The target was exodeoxyribonuclease VIII from Pseudomonadota.

Target sequence: MKNKAVRQYHLADHRNRVEAAINSLPNPGDPEAAESFAKAEGVLNTAKRYLGDELYDQFRITLDDMKPEYVG

Starting antibody Fv, numbered sequentially along each chain: VH: EVQLVQSGAEVKKPGSSVKVSCKASGGTFSTQSVSWVRQAPGQGLEWMGVIYAKHGKANYAQKFQGRVTITADESTSTAYMELSSLRSEDTAVYYCARKGKPEEGKRKQTYWGQGTLVTVSS VL: NFMLTQPHSVSESPGKTVTISCTRSSGSFSGKFIQWYQQRPGSAPTTVIYDGSQRSSGVPDRFSGSIDSSSNSASLTISGLKTEDEADYYCQSFDIFTLTWVFGGGTKLTVL

Here is the predicted structure of the unmutated complex.
């Protein structure tokens, strides 16, 4: 975990997981919208330690902006 | 109803800064983002950045990174956009915008401020 | 990073149908991020379509939105054109890689 290449791999891997989770969200009105959004939030929470504060905050802002339409 | 009221037009010299305000009324400020969009004369819309007032955190378009600062004051329901190192190309109408909430009956519709003309002239 | 390309202008006669395209340069569209705005001269924009195909409150049924994944484009279609439809139209989508929003260049609709 101290190796630069291993850290870069984990950053890229978790960033890809968060991006995929957001990209895979259904439209807000779909039956599974709220559950899918909660899953995407879980993916981001798990990724936090690998993304660092700045990138995590950017994803957090994105999800918070989307949340009212998905969780009602 | 939700209204966004912006500060008045400004005339600025190159190299200076401008700070435009956007006061929200008739809705909940803290749980929604406020975006800033500009439009140069005869040109299209250009997204500048967004702030989510609850966290006080902003995200910016790459083009404006380092020159723009977007802030919010929850106590006055006011967002601010400050653009520094002004150039003639920054002459534009600057809009704030906020999307509606489900409880406001206009889900995902965007409420726009009236626009603030900023003129940068030497 | 991607760009959204729209035709600079389109024109058509009253009563006819026009389609305004919005082509994404890289990556795929997601319907949940696609917005269409109408802007009349001297006015702020207003939302006409959100989530790719949903009409905003008060927008007539003659406005519709769609996505064509084979051409990586979104479209705004206006049937039964009226002179009041003369305006600039902008598409918008989200760049998941930069976490920023992107506008198309805009299309001037003229109703002849």
């Amino acid at each position: 975990m101290k190796n630069k290449a291993v850290r870069q791999y984990h950053l890229a891997d978790h960033r890809n997981r968060v991006e995929a989770a957001i990209n895979s969200l259904p439209n807000p009105g779909d039956p599974e919208a709220a559950e899918s959004f909660a899953k995407a939030e879980g993916v981001l929470n798990t990724a936090k330690r690998y993304l660092g504060d700045e990138l995590y905050d950017q994803f957090r802002i994105t999800l918070d902006d989307m949340k009212p339409e998905y969780v009602g | 109803e939700v209204q966004l009221v912006q500060s008045g037009a400004e005339v600025k010299k190159p190299g200076s800064s401008v700070k435009v305000s956007c006061k929200a009324s008739g809705g909940t400020f803290s749980t929604q983002s406020v975006s800033w969009v500009r439009q140069a004369p005869g040109q299209g819309l250009e997204w500048m950045g967004v702030i989510y007032a609850k966290h006080g955190k902003a995200n910016y378009a790459q083009k404006f990174q380092g020159r723009v600062t977007i802030t919010a004051d929850e106590s006055t329901s006011t967002a601010y956009m400050e653009l520094s190192s002004l150039r003639s190309e920054d002459t534009a109408v600057y809009y704030c915008a906020r999307k509606g909430k489900p409880e406001e009956g206009k889900r995902k519709q965007t409420y726009w401020g009236q626009g603030t003309l900023v003129t940068v002239s030497s | 990073n991607f760009m959204l390309t729209q035709p600079h202008s389109v024109s058509e006669s009253p009563g006819k149908t026009v389609t305004i395209s919005c082509t994404r340069s890289s990556g795929s569209f997601s319907g949940k991020f696609i917005q269409w705005y109408q802007q009349r001269p001297g006015s702020a924009p207003t939302t006409v379509i959100y989530d790719g195909s949903q009409r905003s409150s008060g927008v007539p049924d003659r406005f519709s939105g769609s996505i064509d994944s084979s051409s990586n484009s979104a479209s705004l279609t206006i049937s039964g054109l009226k002179t009041e439809d003369e305006a600039d139209y902008y598409c918008q989508s989200f760049d998941i890689f930069t976490l920023t929003w992107v506008f198309g260049g805009g299309t001037k609709l003229t109703v002849l």

All structures and effects on binding described here were computed, not measured.

The first mutant combined heavy R107Y with light L99D. Heavy R107, in CDR-H3, had formed a salt bridge with target E69, while light L99, in CDR-L3, had rested against target Q58 and F59. The pair was expected to reduce affinity sharply, and the starting design remained the incumbent. No reliable bound arrangement emerged. Losing a favorable charge and placing a carboxylate beside an aromatic ring were both plausible costs, but their effects could not be separated.

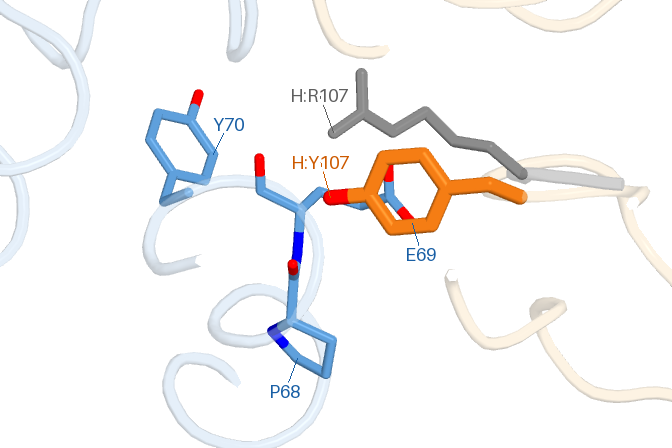
Heavy R107Y is overlaid on the earlier design's pose, with the old side chain in gray, the new one in orange and target P68, E69 and Y70 in blue. The close-ups each come from a single predicted structure, whose polar contacts are dashed; a bond that most other predictions lack is treated as absent in the text.

Heavy Y52E replaced a CDR-H2 tyrosine that lay against target D64. This mutant underperformed badly in silico, and its position on the target was too uncertain to assign contacts. Glutamate removed the ring and would have brought negative charge close to target D64 and D65, so lost packing and repulsion were likely explanations.

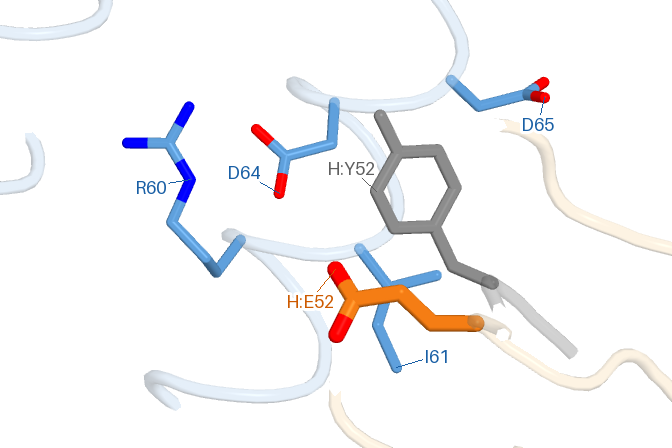
Heavy Y52E is overlaid on the earlier design's pose beside target R60, I61, D64 and D65.

In the same loop, heavy N59L exchanged an asparagine touching target Q58 for a nonpolar residue of similar size. Predicted affinity was essentially unchanged, and the incumbent stayed. Leucine still met target Q58, with some contacts shifting elsewhere, which suggested that the amide was dispensable here.

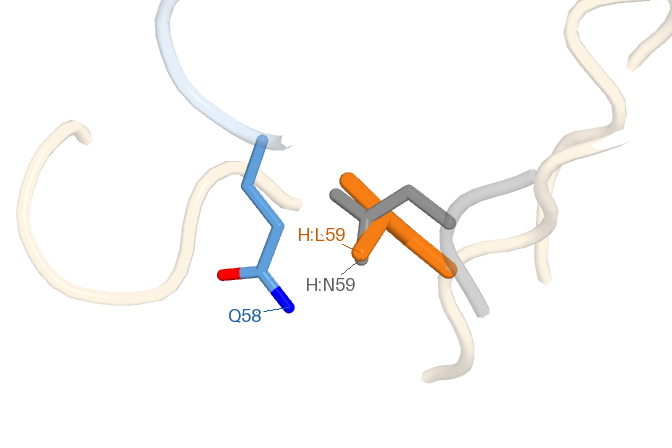
Heavy N59L is shown with target Q58.

Light D51Y changed a CDR-L2 aspartate that sat against P28 in a target loop. The replacement was expected to enhance affinity, and the mutant became the incumbent. Tyrosine contacted target N27, P28 and E69, hydrogen bonding to N27 through its backbone and to E69 through its side chain. Heavy H55 also gained packing against target I61 and D64. Fuller coverage of the loop may have helped, as may the removal of a negative charge near target E69.

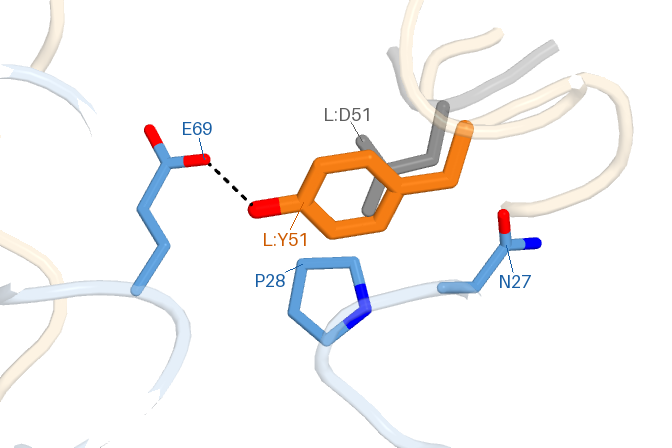
Light D51Y is shown with target N27, P28 and E69.

The next mutant paired light G31S in CDR-L1 with light F97S in CDR-L3. The glycine had only grazed target N27, whereas the phenylalanine had leaned on target R15 and bonded to it through the backbone. Together the replacements outperformed the incumbent in silico, and both were carried forward. Light S31 formed a hydrogen bond to target N27, light S97 kept the backbone bond, and neighboring light I96 reached target N23. Either the added bond or the reduced bulk could have accounted for the gain, since neither replacement was tried alone.

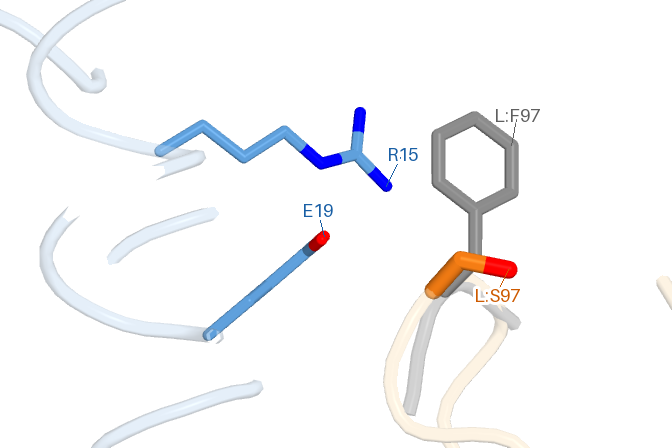
Light F97S appears beside target R15 and E19.

Light S28Q lengthened a CDR-L1 residue that had only marginal contact with target N23. The computed effect was negligible, so serine was retained. Glutamine engaged target N23 no more closely, suggesting that this position lay too near the rim for extra reach to matter.

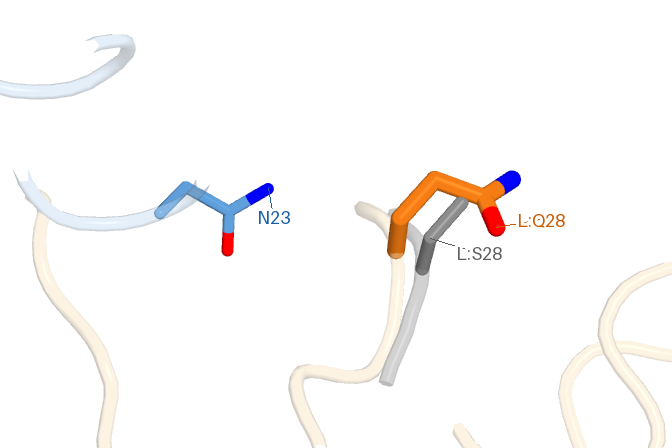
Light S28Q is drawn with target N23.

Light L99I substituted an isomer for the leucine that lay against target Q58 and F59. A large drop in affinity was predicted, and the mutant was set aside. Isoleucine still touched target Q58 but lost F59. Elsewhere, light I96 left target N23, and heavy K99 lost a salt bridge to target E69. Isoleucine branches closer to the backbone than leucine does, so shape and reach, beyond hydrophobicity alone, probably governed the fit against this helix.

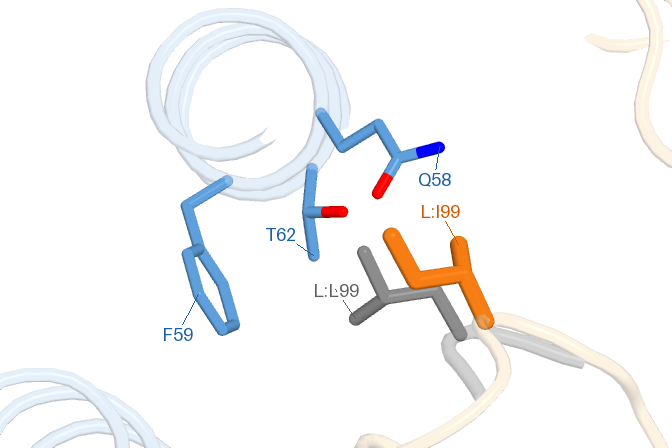
Light L99I is shown with target Q58, F59 and T62.

Light K32W put an indole in place of a CDR-L1 lysine. The lysine had hydrogen bonded to the backbone of target I22, N23 and L25, touched L25 and N27, and bonded to N27 through its own backbone. In silico, the mutant underperformed by a wide margin. Tryptophan lay against target M66, E69 and Y70 instead, and the lysine's hydrogen bonds disappeared, along with the backbone bond from light Y51 to target N27. An ammonium group suits the exposed carbonyls at the end of a helix, and aromatic packing apparently could not replace that interaction.

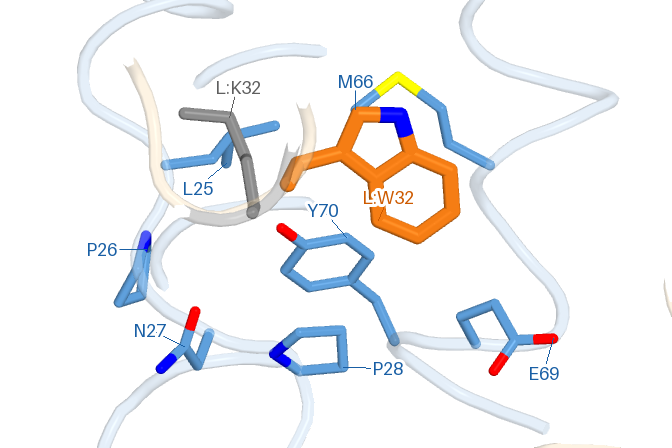
Light K32W appears with the target loop from L25 to P28 and target M66, E69 and Y70.

Light Y51V shortened the tyrosine that covered target N27 and P28 and hydrogen bonded to E69. Affinity was expected to stay about the same, and tyrosine remained in the incumbent. Valine preserved the packing against target N27 and P28 but made none of the tyrosine's hydrogen bonds, while several heavy chain contacts rearranged. The earlier advantage over aspartate therefore seemed to owe more to an uncharged side chain against the loop than to the bond with target E69.

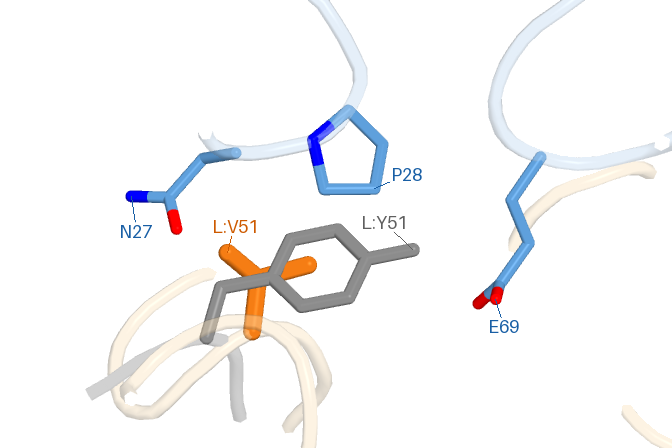
Light Y51V is drawn beside target N27, P28 and E69.

Light S30H altered a CDR-L1 serine that hydrogen bonded to the backbone of target N23. The mutant performed on a par with the incumbent in silico and was not adopted. Histidine maintained the bond and added packing against the same residue. Either polar side chain appeared able to serve, with little to gain from the extra surface.

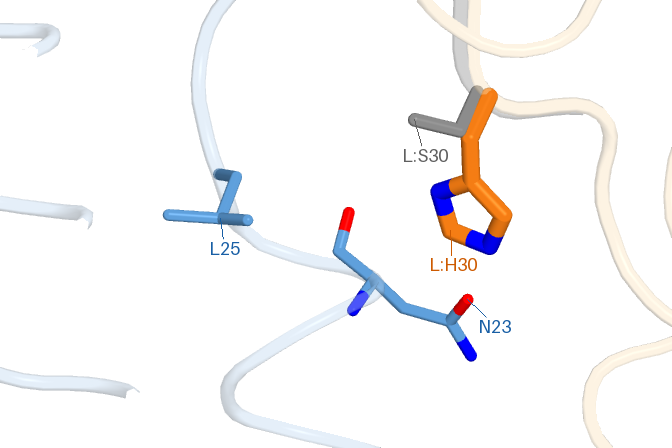
Light S30H is shown with target N23 and L25.

Light K32N and light Y51D were then introduced together. The lysine had engaged the backbone of target I22, N23 and L25, and the tyrosine had contacted target N27, P28 and E69. This combination was expected to reduce affinity greatly. Asparagine kept the backbone bond to target N27 and found Y70 but gave up the bonds at the helix end, while aspartate only skimmed N27 and P28. Both losses may have contributed, as aspartate had already fared worse than tyrosine at light 51, though their shares were unresolved.

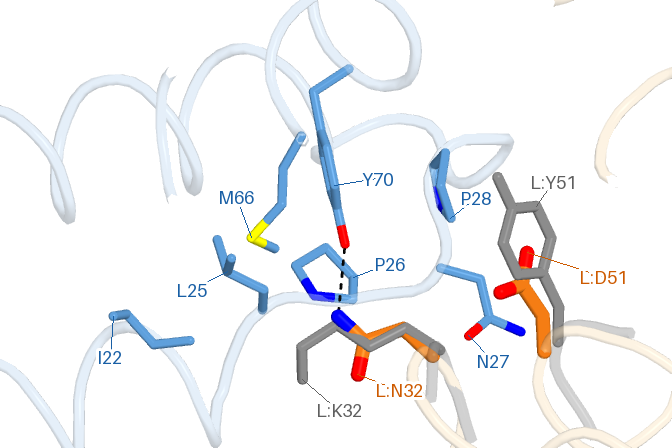
Light K32N and Y51D appear with target I22, L25, P26, N27, P28, M66 and Y70.

Light L99F placed an aromatic ring where leucine had met target Q58 and F59. It outperformed the incumbent in silico and took its place. Phenylalanine held both contacts and extended to target L55. Heavy N59 also gained a hydrogen bond to target Q58, and light K32 settled against target I22 and M66, although heavy K99 lost its salt bridge to target E69. The larger, flat side chain probably filled the hydrophobic patch around target L55 and F59 more completely.

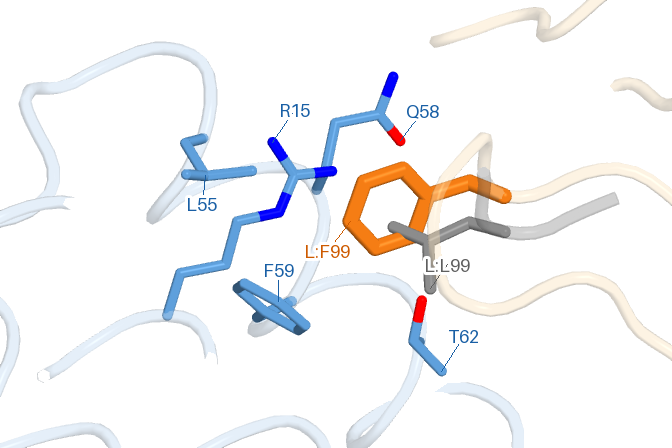
Light L99F is shown among target R15, L55, Q58, F59 and T62.

Heavy R107W replaced an arginine that, in this incumbent, touched target E69 without forming a salt bridge. Little change in affinity was expected, and arginine stayed. Tryptophan also lay against target E69, and heavy K99 recovered its salt bridge to that residue. A positive charge at heavy 107 thus seemed unnecessary, perhaps because the lysine could supply one.

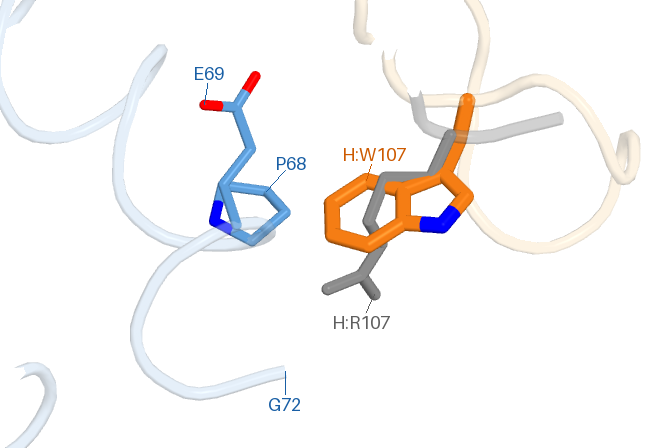
Heavy R107W is drawn with target P68, E69 and G72.

Another mutant combined light K32N with light F99M. The lysine had bonded to the target backbone at I22, N23 and L25, and the phenylalanine had covered target L55, Q58 and F59. The mutant severely underperformed in silico. Asparagine bonded only to the backbone of target L25 and touched P26, while methionine retained target Q58 and F59 but missed L55. Both sites had thinner contacts, so the decline could not be assigned to either replacement alone.

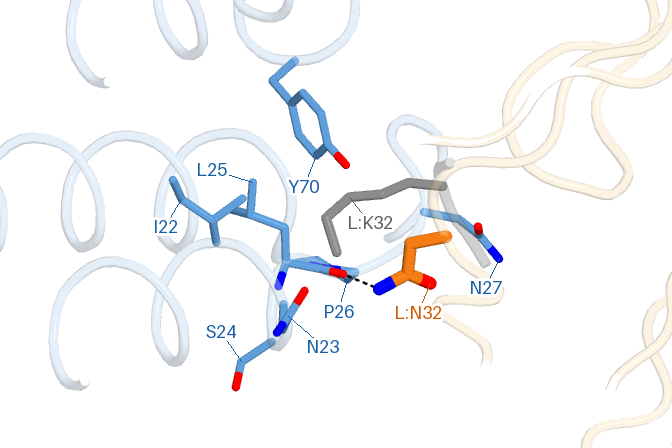
Light K32N appears beside target residues I22 through N27 and Y70.

Heavy K57R conserved the charge of a CDR-H2 lysine that rested on target I61. Computed affinity hardly moved, leaving the incumbent in place. Arginine kept that contact and added a salt bridge to target E54. Surface ion pairs often yield little because both partners must shed water, which may explain why this one brought no clear benefit.

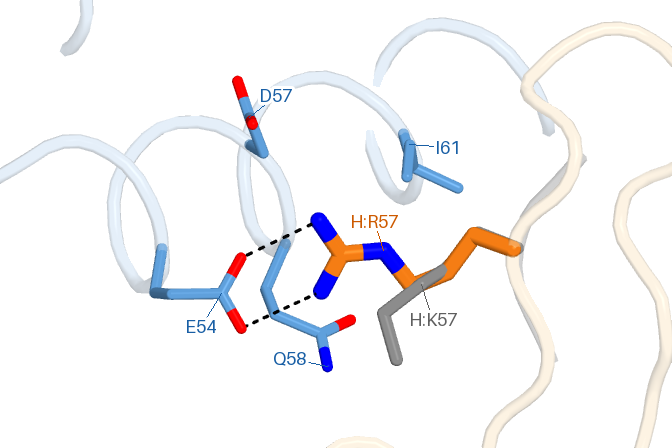
Heavy K57R is shown with target E54, D57, Q58 and I61.

Light S97L enlarged the serine whose backbone hydrogen bonded to target R15. The replacement was expected to reduce affinity steeply and was discarded. Leucine kept the same bond, so its own contacts did not explain the result. Farther away, light S30 and S31 lost their hydrogen bonds to target N23 and N27, respectively, and heavy K108 took over from heavy R107 at target E69. Added bulk might have shifted how the antibody sat, a reading compatible with the earlier gain when phenylalanine was removed as part of a pair.

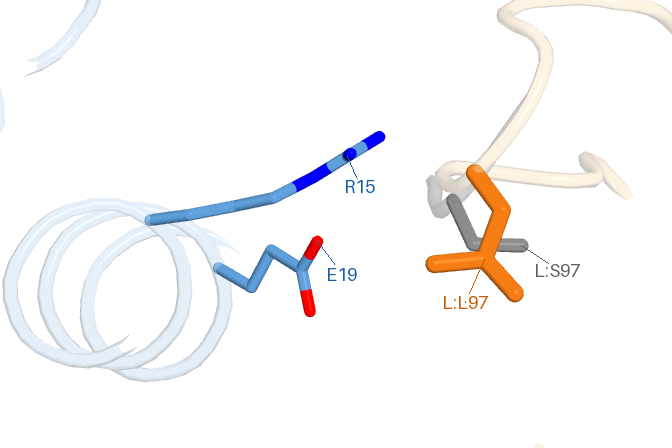
Light S97L is drawn beside target R15 and E19.

Heavy R107I put a branched, nonpolar residue in place of the arginine adjoining target E69. The mutant roughly matched the incumbent in silico and was not carried forward. Isoleucine maintained the contact, and heavy K99 again paired with target E69. Given this tolerance of both isoleucine and tryptophan, light L99D looked the likelier source of trouble in the first mutant, although that mutant had a different background.

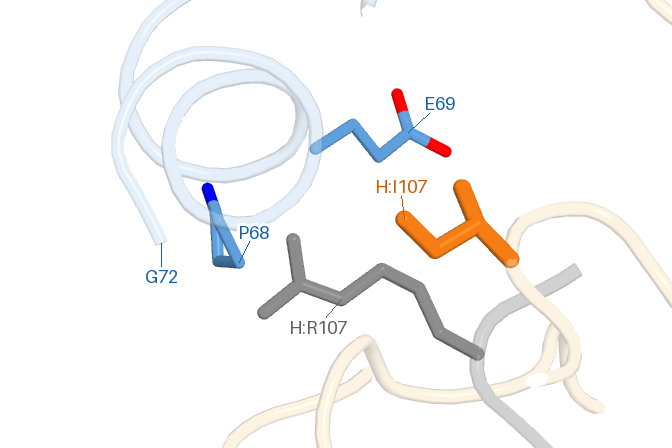
Heavy R107I appears with target P68, E69 and G72.

The best design overall carried light G31S, D51Y, F97S and L99F, with the heavy chain unchanged. It far outperformed the starting design in silico, and its interface was predicted with confidence.

Its sequence was: VH: EVQLVQSGAEVKKPGSSVKVSCKASGGTFSTQSVSWVRQAPGQGLEWMGVIYAKHGKANYAQKFQGRVTITADESTSTAYMELSSLRSEDTAVYYCARKGKPEEGKRKQTYWGQGTLVTVSS VL: NFMLTQPHSVSESPGKTVTISCTRSSGSFSSKFIQWYQQRPGSAPTTVIYYGSQRSSGVPDRFSGSIDSSSNSASLTISGLKTEDEADYYCQSFDISTFTWVFGGGTKLTVL

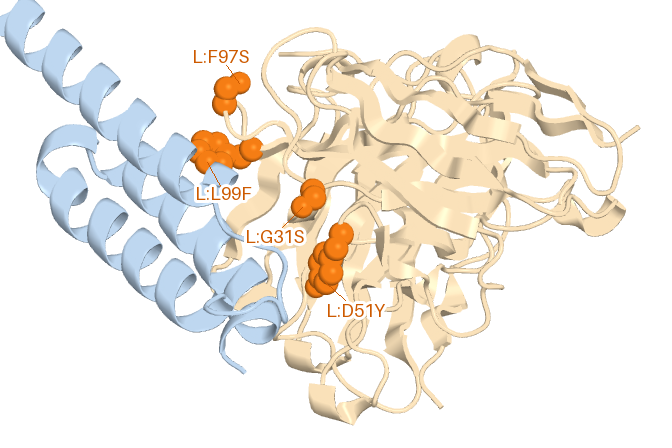
The whole final complex is shown with the target in pale blue, the antibody in pale orange and the side chains that differ from the start as orange spheres.

Against this target, the predictions favored a light chain that combined hydrophobic packing with backbone recognition. Light 99 did best as phenylalanine, spanning target L55, Q58 and F59. Light 32 did best as lysine, long enough to donate hydrogen bonds to the backbone of target I22, N23 and L25. Light 51 called for an uncharged side chain against target N27 and P28, with tyrosine and valine serving about equally. Serines at light 31 and 97 were favored as a pair, facing target N27 and R15.

On the heavy chain, the predictions supported keeping Y52 against target I61 and D65. Heavy H55 and K99 supplied polar partners for target D64 and D65, while light F33, F94 and I96 added nonpolar packing, but none of these was varied. Heavy 57, 59 and 107 and light 28 and 30 tolerated the single replacements tried without a clear gain.

The changes to avoid, by these predictions, were acidic residues at heavy 52 or light 51, both near target carboxylates, along with isoleucine at light 99, leucine at light 97 and loss of the lysine at light 32. An extra salt bridge or a little more contact at the rim did not by itself raise predicted affinity.